Scientist: The target is a ParB/Sulfiredoxin domain-containing protein from Lentisphaera, possibly just one domain of it. Its sequence is MKVDIETIKTRSPYKDLFPLDKSLINDLANQIELDGFNEPESIIFQYIKNIGYVVVYGHMTLEACKRAGLIHVEATRIDFDESEEAVEYAKEFHKKRSQASTKKTPAPVDESAETEEEYIERRSLDYAKQIGDQLRLAGFESEQIKYVLSLVEV

The starting design, a 75-residue minibinder, is NLPIPPFSRAQGNMIIKIALNLFNRVKRFIYLFIKRKKGASKRLSRKTKRALRRAYRRAKRIMMRMVNMAQRQLQ

Modelled complex:
Amino acid sequence: MKVDIETIKTRSPYKDLFPLDKSLINDLANQIELDGFNEPESIIFQYIKNIGYVVVYGHMTLEACKRAGLIHVEATRIDFDESEEAVEYAKEFHKKRSQASTKKTPAPVDESAETEEEYIERRSLDYAKQIGDQLRLAGFESEQIKYVLSLVEV
Amino acid sequence: NLPIPPFSRAQGNMIIKIALNLFNRVKRFIYLFIKRKKGASKRLSRKTKRALRRAYRRAKRIMMRMVNMAQRQLQ
Repeated sequence: MKVDIETIKTRSPYKDLFPLDKSLINDLANQIELDGFNEPESIIFQYIKNIGYVVVYGHMTLEACKRAGLIHVEATRIDFDESEEAVEYAKEFHKKRSQASTKKTPAPVDESAETEEEYIERRSLDYAKQIGDQLRLAGFESEQIKYVLSLVEV
Repeated sequence: NLPIPPFSRAQGNMIIKIALNLFNRVKRFIYLFIKRKKGASKRLSRKTKRALRRAYRRAKRIMMRMVNMAQRQLQ
């Protein structure tokens, strides 16, 4: 499920379950900025009536996404009846991921046969495509957005 | 030949902010790409260098067009 980074909330008790490491957040942010973010299972959130979307797991990953300049992220929604259930789920999920952390890095993407030149071109154009989204989030109207995009050859 | 819609002063400033952010993000992407290659002891091919230069020039051109348009609207 795609979520807006600006609207998703972080609160206790979930944000306090695991320590944040600024060095690891920076390294992850650099990795995301270079490769993009494509691990929706690493961020778990729920909907809480009258509060909205609240992160249950993946606070470090979400912060790295924010630092990488993402506007939207793919994440996993799981709704819980009580906060204690969500906390226990996050603890078990973290335990499983910690035990799996000894795995090797994923193999490079081979599916598209994309050259390095094509990759650079695609990634640079992806940044230009975000202009429309940023204008929309800033409250610009459709005609204003259309005019700005017509100037930028995207 | 689209008619120019009105933009407020705050919107003009926001367009400039968005344009500069785009350019900065493309520059950071290029920096991180080169850093990763150096960390892997790999050299950049001529095609890769050209693609990086093209990406930089495109981002700069887009940024300048947006900034220039916004500045004209603010006058």

Where does it sit?

Colleague: On a mostly helical surface. The structures and binding effects we discuss all come from computational prediction, with no laboratory measurement behind them. The binder's opening loop lies by target Gln144 and Tyr147. Its first helix runs from target Phe140 past Ile131 and Tyr127 to Leu34, and its second stretches from target Glu116 to Leu151.

Scientist: Take L22Y as the first step. Stronger binder, weaker binder or no change?

Colleague: A stronger binder, by prediction. Leu22, in the binder's first helix, rests against target Tyr127 and Ile131. Tyrosine keeps both and also reaches Ala128. Alanine's small side chain probably leaves room that a broad ring fills well. This becomes the current lead.

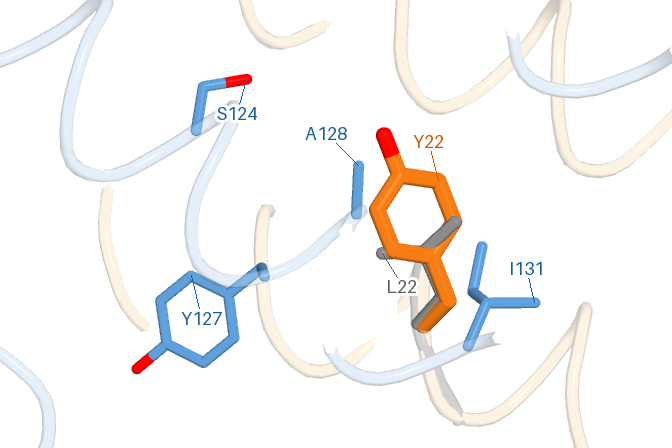
L22Y beside target Ser124, Tyr127, Ala128 and Ile131, with the old side chain gray, the new one orange and target residues blue. The close-ups each come from a single predicted structure, whose polar contacts are dashed; a bond that most other predictions lack is treated as absent in the text.

Scientist: And V26F, good idea or bad idea for binding?

Colleague: Good idea, predicted affinity rises. One helical turn along, binder Val26 touches only target Tyr127, while phenylalanine also covers Ser124. The ring plausibly buries surface that valine is too short to reach. Binder Arg25 also changes partners, gaining a hydrogen bond to target Gln130 and losing a salt bridge to Glu33. The current lead now carries Tyr22 and Phe26.

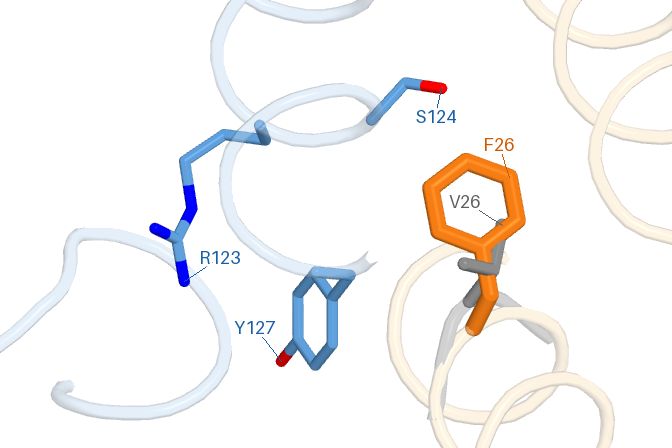
V26F with target Arg123, Ser124 and Tyr127.

Scientist: Does P6K make it a better or a worse binder?

Colleague: Neither, it stays comparable in the model. Pro6, in the binder's opening loop, hydrogen-bonds to target Gln144 through its backbone. Lysine keeps that bond, which may be why the side chain matters little. Pro6 stays.

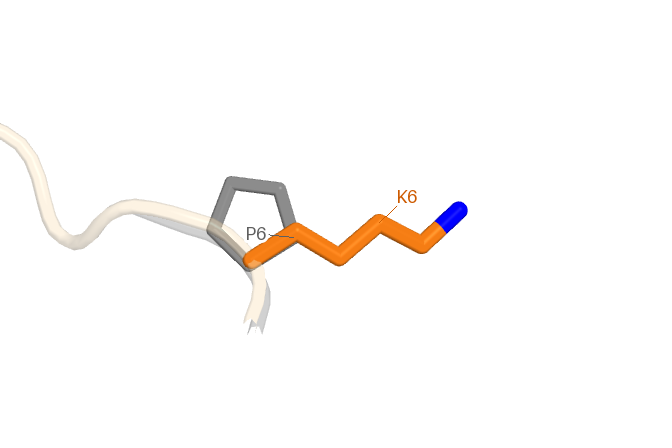
P6K, with no target residue near enough to be drawn.

Scientist: Does the K47Y variant bind more tightly than the current lead?

Colleague: No, it is predicted to bind about as tightly. Lys47, in the binder's second helix, lies against target Glu117, whereas tyrosine finds no lasting partner. That contact appears dispensable, but the edit brings no gain and is set aside.

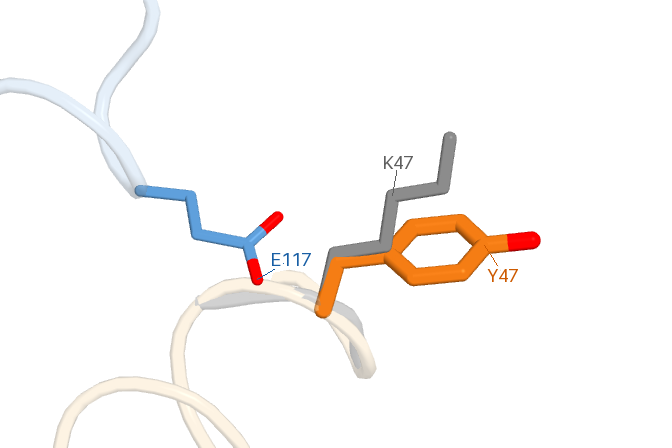
K47Y near target Glu117.

Scientist: Where does I15M fall: stronger, weaker or unchanged?

Colleague: Unchanged, as computed. Ile15, in the binder's first helix, leans on target Phe140. The longer, flexible methionine does too and extends to Val148, while binder Phe7 loses touch with target Tyr147. The extra hydrophobic reach yields no net benefit, so Ile15 remains.

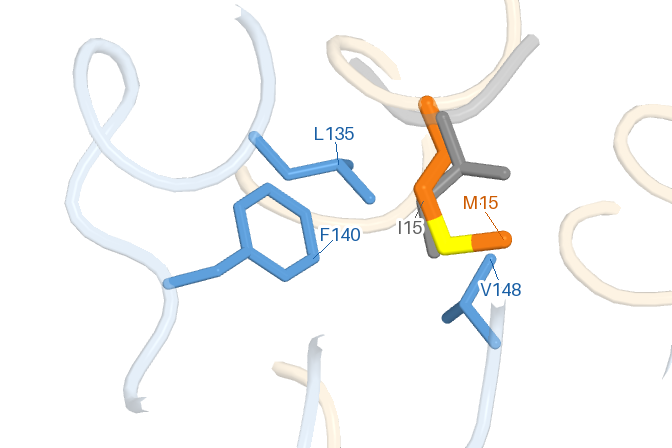
I15M among target Leu135, Phe140 and Val148.

Scientist: Is F26Y a good or a bad idea?

Colleague: A bad idea, modelled binding drops. Like binder Phe26, tyrosine sits against target Ser124 and Tyr127, and its hydroxyl adds a hydrogen bond to the backbone of Ile120. One possible explanation is that shedding water from that hydroxyl and fitting it in costs more than the bond repays. The current lead keeps Phe26.

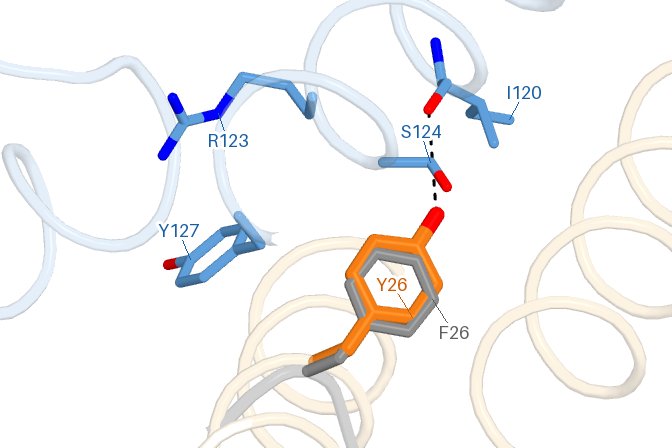
F26Y with target Ile120, Arg123, Ser124 and Tyr127.

Scientist: Would you expect a better or a worse binder from I62W?

Colleague: Neither, the prediction is comparable. Ile62, in the binder's second helix, touches target Val152. Tryptophan adds Ala128 and Val154, plus a hydrogen bond to the Val152 backbone, though binder Phe33 loses target Ile120. The contacts don't settle why so much added bulk gains nothing. Ile62 stays.

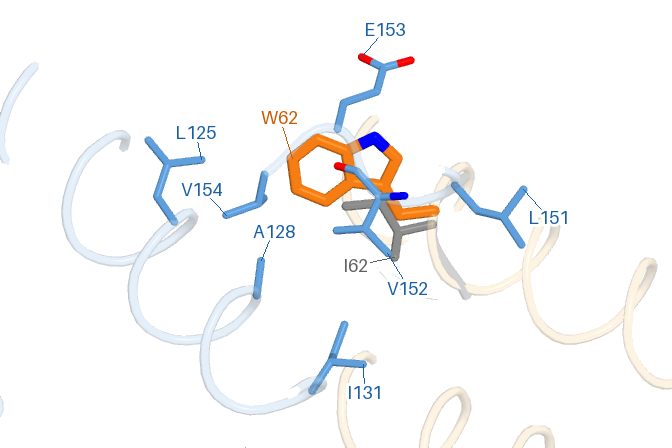
I62W near target Ala128, Ile131, Leu151, Val152 and Val154.

Scientist: Is binding any tighter with R58Q?

Colleague: No, it is computed to be much the same. Arg58, in the binder's second helix, forms a salt bridge with target Glu121. Neutral glutamine loses it and makes no stable contact. The bridge may be worth little because water competes for both charges. The current lead stands.

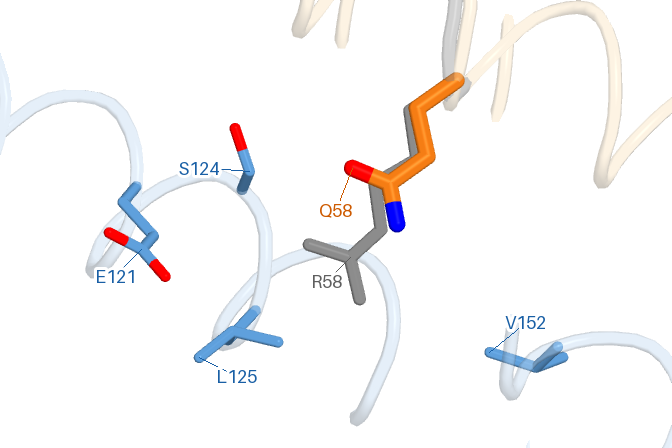
R58Q with target Glu121, Ser124, Leu125 and Val152.

Scientist: How would you sort Y22L: stronger, weaker or no change?

Colleague: Much weaker, the prediction says. This restores the starting leucine while keeping binder Phe26. Leucine still meets target Tyr127 and Ile131, but gives up Ala128 and touches Gln130 and Gln134 instead. Binder Arg25 also loses its hydrogen bond to Gln130. I infer that Phe26 cannot make up for a missing ring at 22, and that the two may work best together. Tyr22 stays.

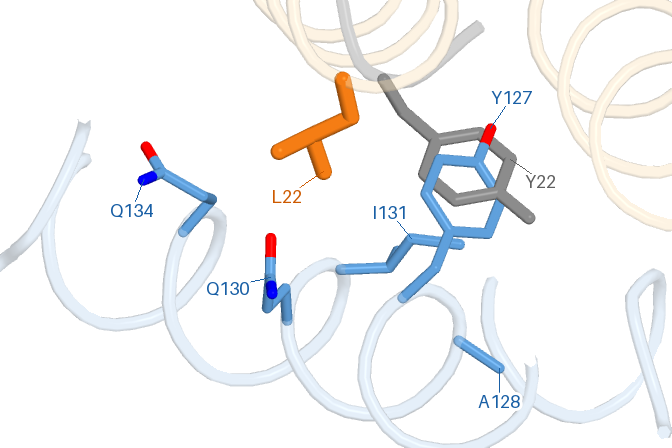
Y22L beside target Tyr127, Ala128, Gln130, Ile131 and Gln134.

Scientist: What about I15A, good idea or bad?

Colleague: Neither, really. Predicted binding holds steady. Alanine only grazes target Phe140, which binder Ile15 sits against, and binder Leu2 and Phe7 lose contact with target Tyr147. With methionine and alanine both tolerated, size seems to matter little here, perhaps because other binder residues also cover Phe140. We keep Ile15.

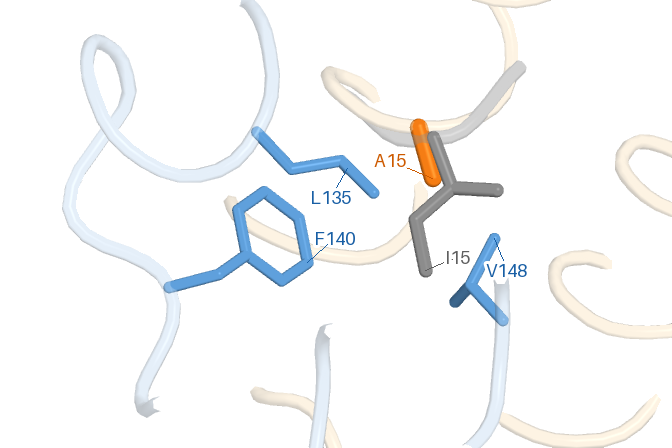
I15A with target Leu135, Phe140 and Val148.

Scientist: Does R58K leave us with a better binder or a worse one?

Colleague: A comparable one, according to the model. Lysine keeps the positive charge of binder Arg58 and its salt bridge to target Glu121. Since glutamine does about as well without that bridge, preserving it probably isn't what holds binding steady. Arg58 remains.

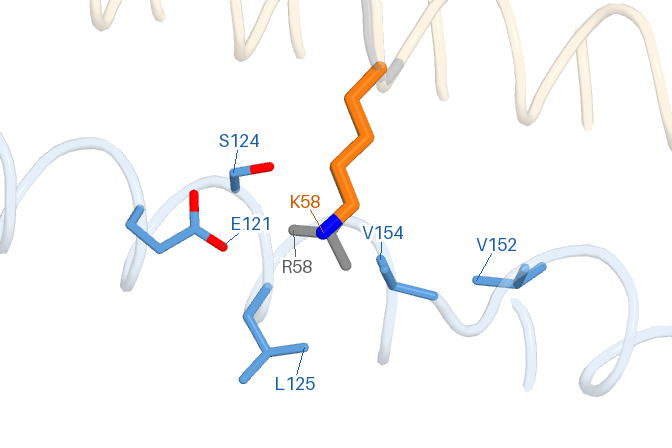
R58K near target Glu121, Ser124, Leu125, Val152 and Val154.

Scientist: Does I4Y hold the target more tightly than the current lead does?

Colleague: No, about as tightly, by prediction. Ile4, in the binder's opening loop, touches target Tyr147. Two tyrosine rings could stack in principle, but the new one never settles against the target. This loop contact seems to contribute little, and the edit isn't kept.

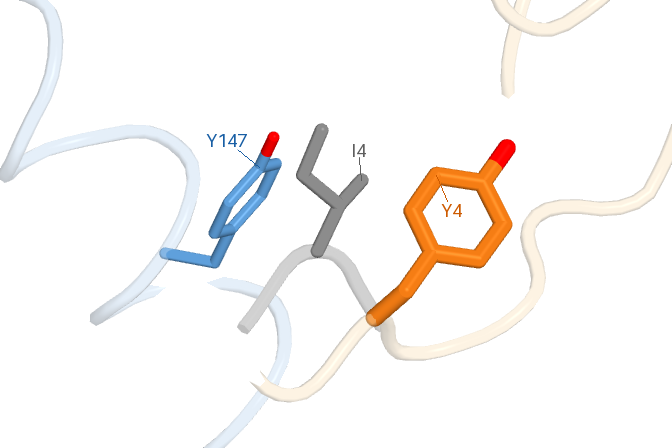
I4Y near target Tyr147.

Scientist: Which bin for R58H: stronger, weaker or no change?

Colleague: No change is predicted. Histidine, shorter and mostly uncharged, loses the bridge from binder Arg58 to target Glu121 and only brushes Ser124 and Val152. Together with glutamine and lysine, it suggests this position needs neither charge nor length. The current lead is unchanged.

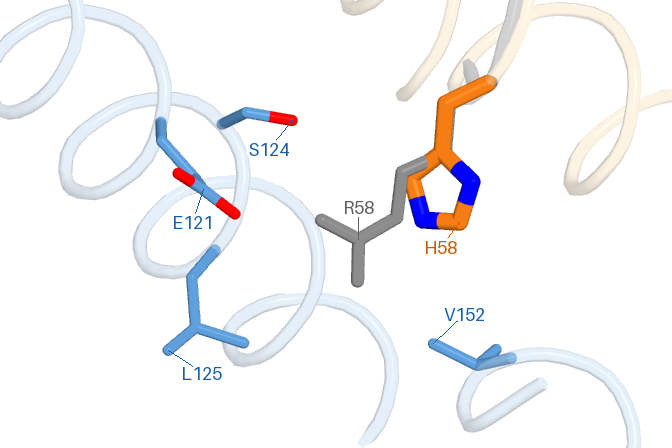
R58H with target Glu121, Ser124, Leu125 and Val152.

Scientist: Is P5A a good or a bad idea for binding?

Colleague: Neither, expected affinity stays level. Pro5, in the binder's loop, rests against target Gln144 and Tyr147, and alanine keeps neither contact. Binder Ile4 also lets go of Tyr147, and binder Arg65 of target Leu151. These contacts look peripheral, given how well their loss is tolerated. Pro5 stays.

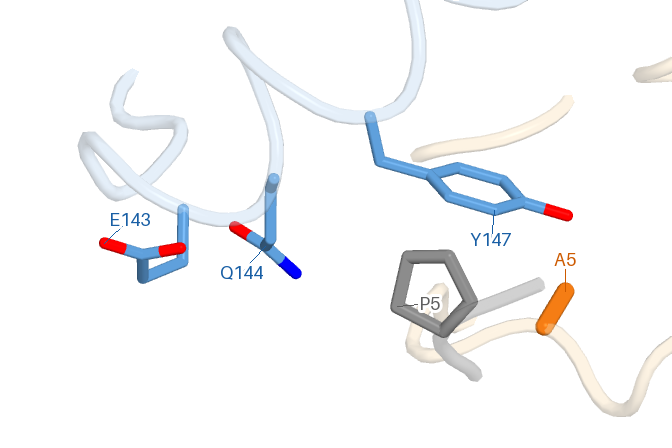
P5A near target Glu143, Gln144 and Tyr147.

Scientist: Could you assess R65Y as a better or worse binder?

Colleague: Neither, it comes out comparable in the prediction. Arg65, late in the binder's second helix, hydrogen-bonds to the backbone of target Leu151 and lies along Leu151 and Val154. Tyrosine loses the bond and only skims both residues. The end of the target chain may be too mobile to offer a firm hold. We keep Arg65.

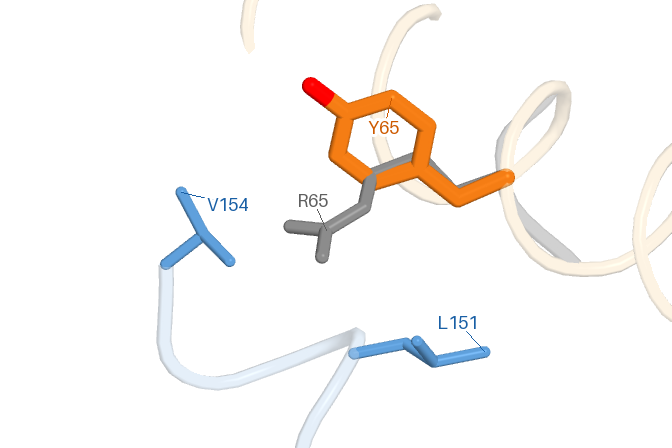
R65Y beside target Leu151 and Val154.

Scientist: Does Q11R give tighter binding than the current lead?

Colleague: No, modelled binding is about equal. Gln11, early in the binder's first helix, touches target Phe140 and hydrogen-bonds to Gln144. Arginine keeps Phe140 but bonds to the backbone of target Gly139 instead. That looks like an even trade of polar partners, so Gln11 stays.

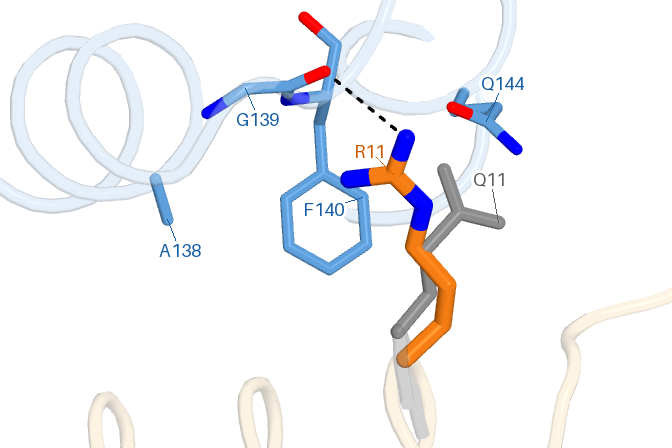
Q11R with target Ala138, Gly139, Phe140 and Gln144.

Scientist: And R61E: stronger, weaker or unchanged?

Colleague: Unchanged, as far as the prediction goes. Arg61, in the binder's second helix, has no persistent target partner, and glutamate comes only into light contact with target Val154. Reversing the charge probably matters little because the position is largely outside the interface. The edit is left out.

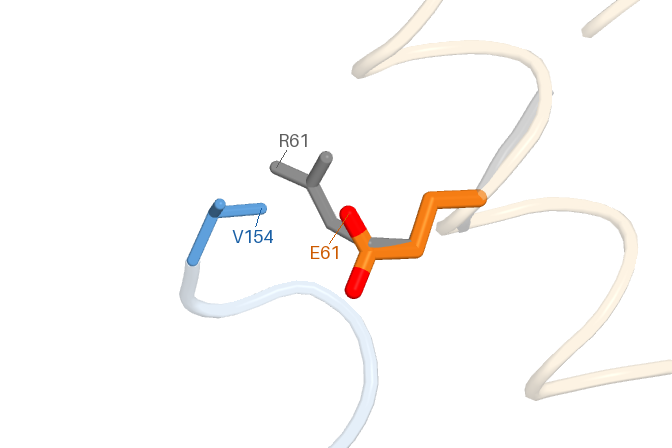
R61E near target Val154.

Scientist: So which design is best overall?

Colleague: The one carrying L22Y and V26F. It is predicted to bind far better than the start, with a confidently modelled interface. Its sequence is NLPIPPFSRAQGNMIIKIALNYFNRFKRFIYLFIKRKKGASKRLSRKTKRALRRAYRRAKRIMMRMVNMAQRQLQ

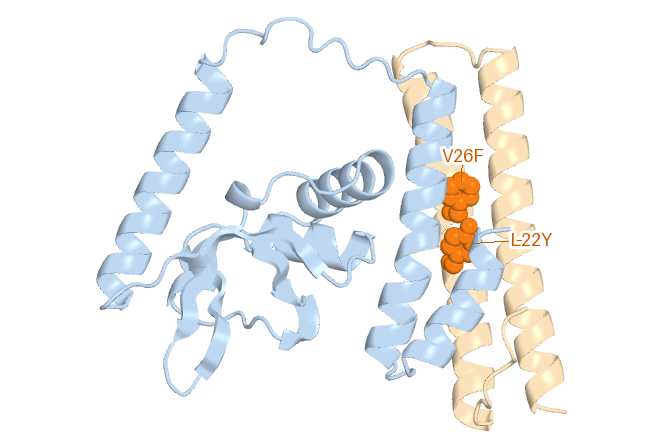
The whole final complex, with the target pale blue, the binder pale orange and the side chains changed by L22Y and V26F as orange spheres.

Scientist: What does this target want from a binder?

Colleague: The predictions favor aromatic rings at binder positions 22 and 26, on either side of target Tyr127. Tyrosine suits 22, where it spans to target Ala128 and Ile131. Phenylalanine suits 26, where it covers target Ser124. They disfavor leucine at 22, and valine or tyrosine at 26, even though that tyrosine makes an extra hydrogen bond.

Around that pair, the model places binder Phe7 and Met14 against target Phe140, and binder Phe29 and Phe33 against target Tyr119. Binder Arg28, Arg36 and Lys37 pair with target Glu33, Asp35 and Glu116. None of these binder residues is edited, so their individual worth is unknown.

Binder positions 4, 5, 6, 11, 15, 47, 58, 61, 62 and 65 each accept the single edits tried with little predicted effect, so avoid assuming that more bulk or more contacts will help there. What the predictions reward is well-fitted rings along the target helix from Ser124 to Ile131.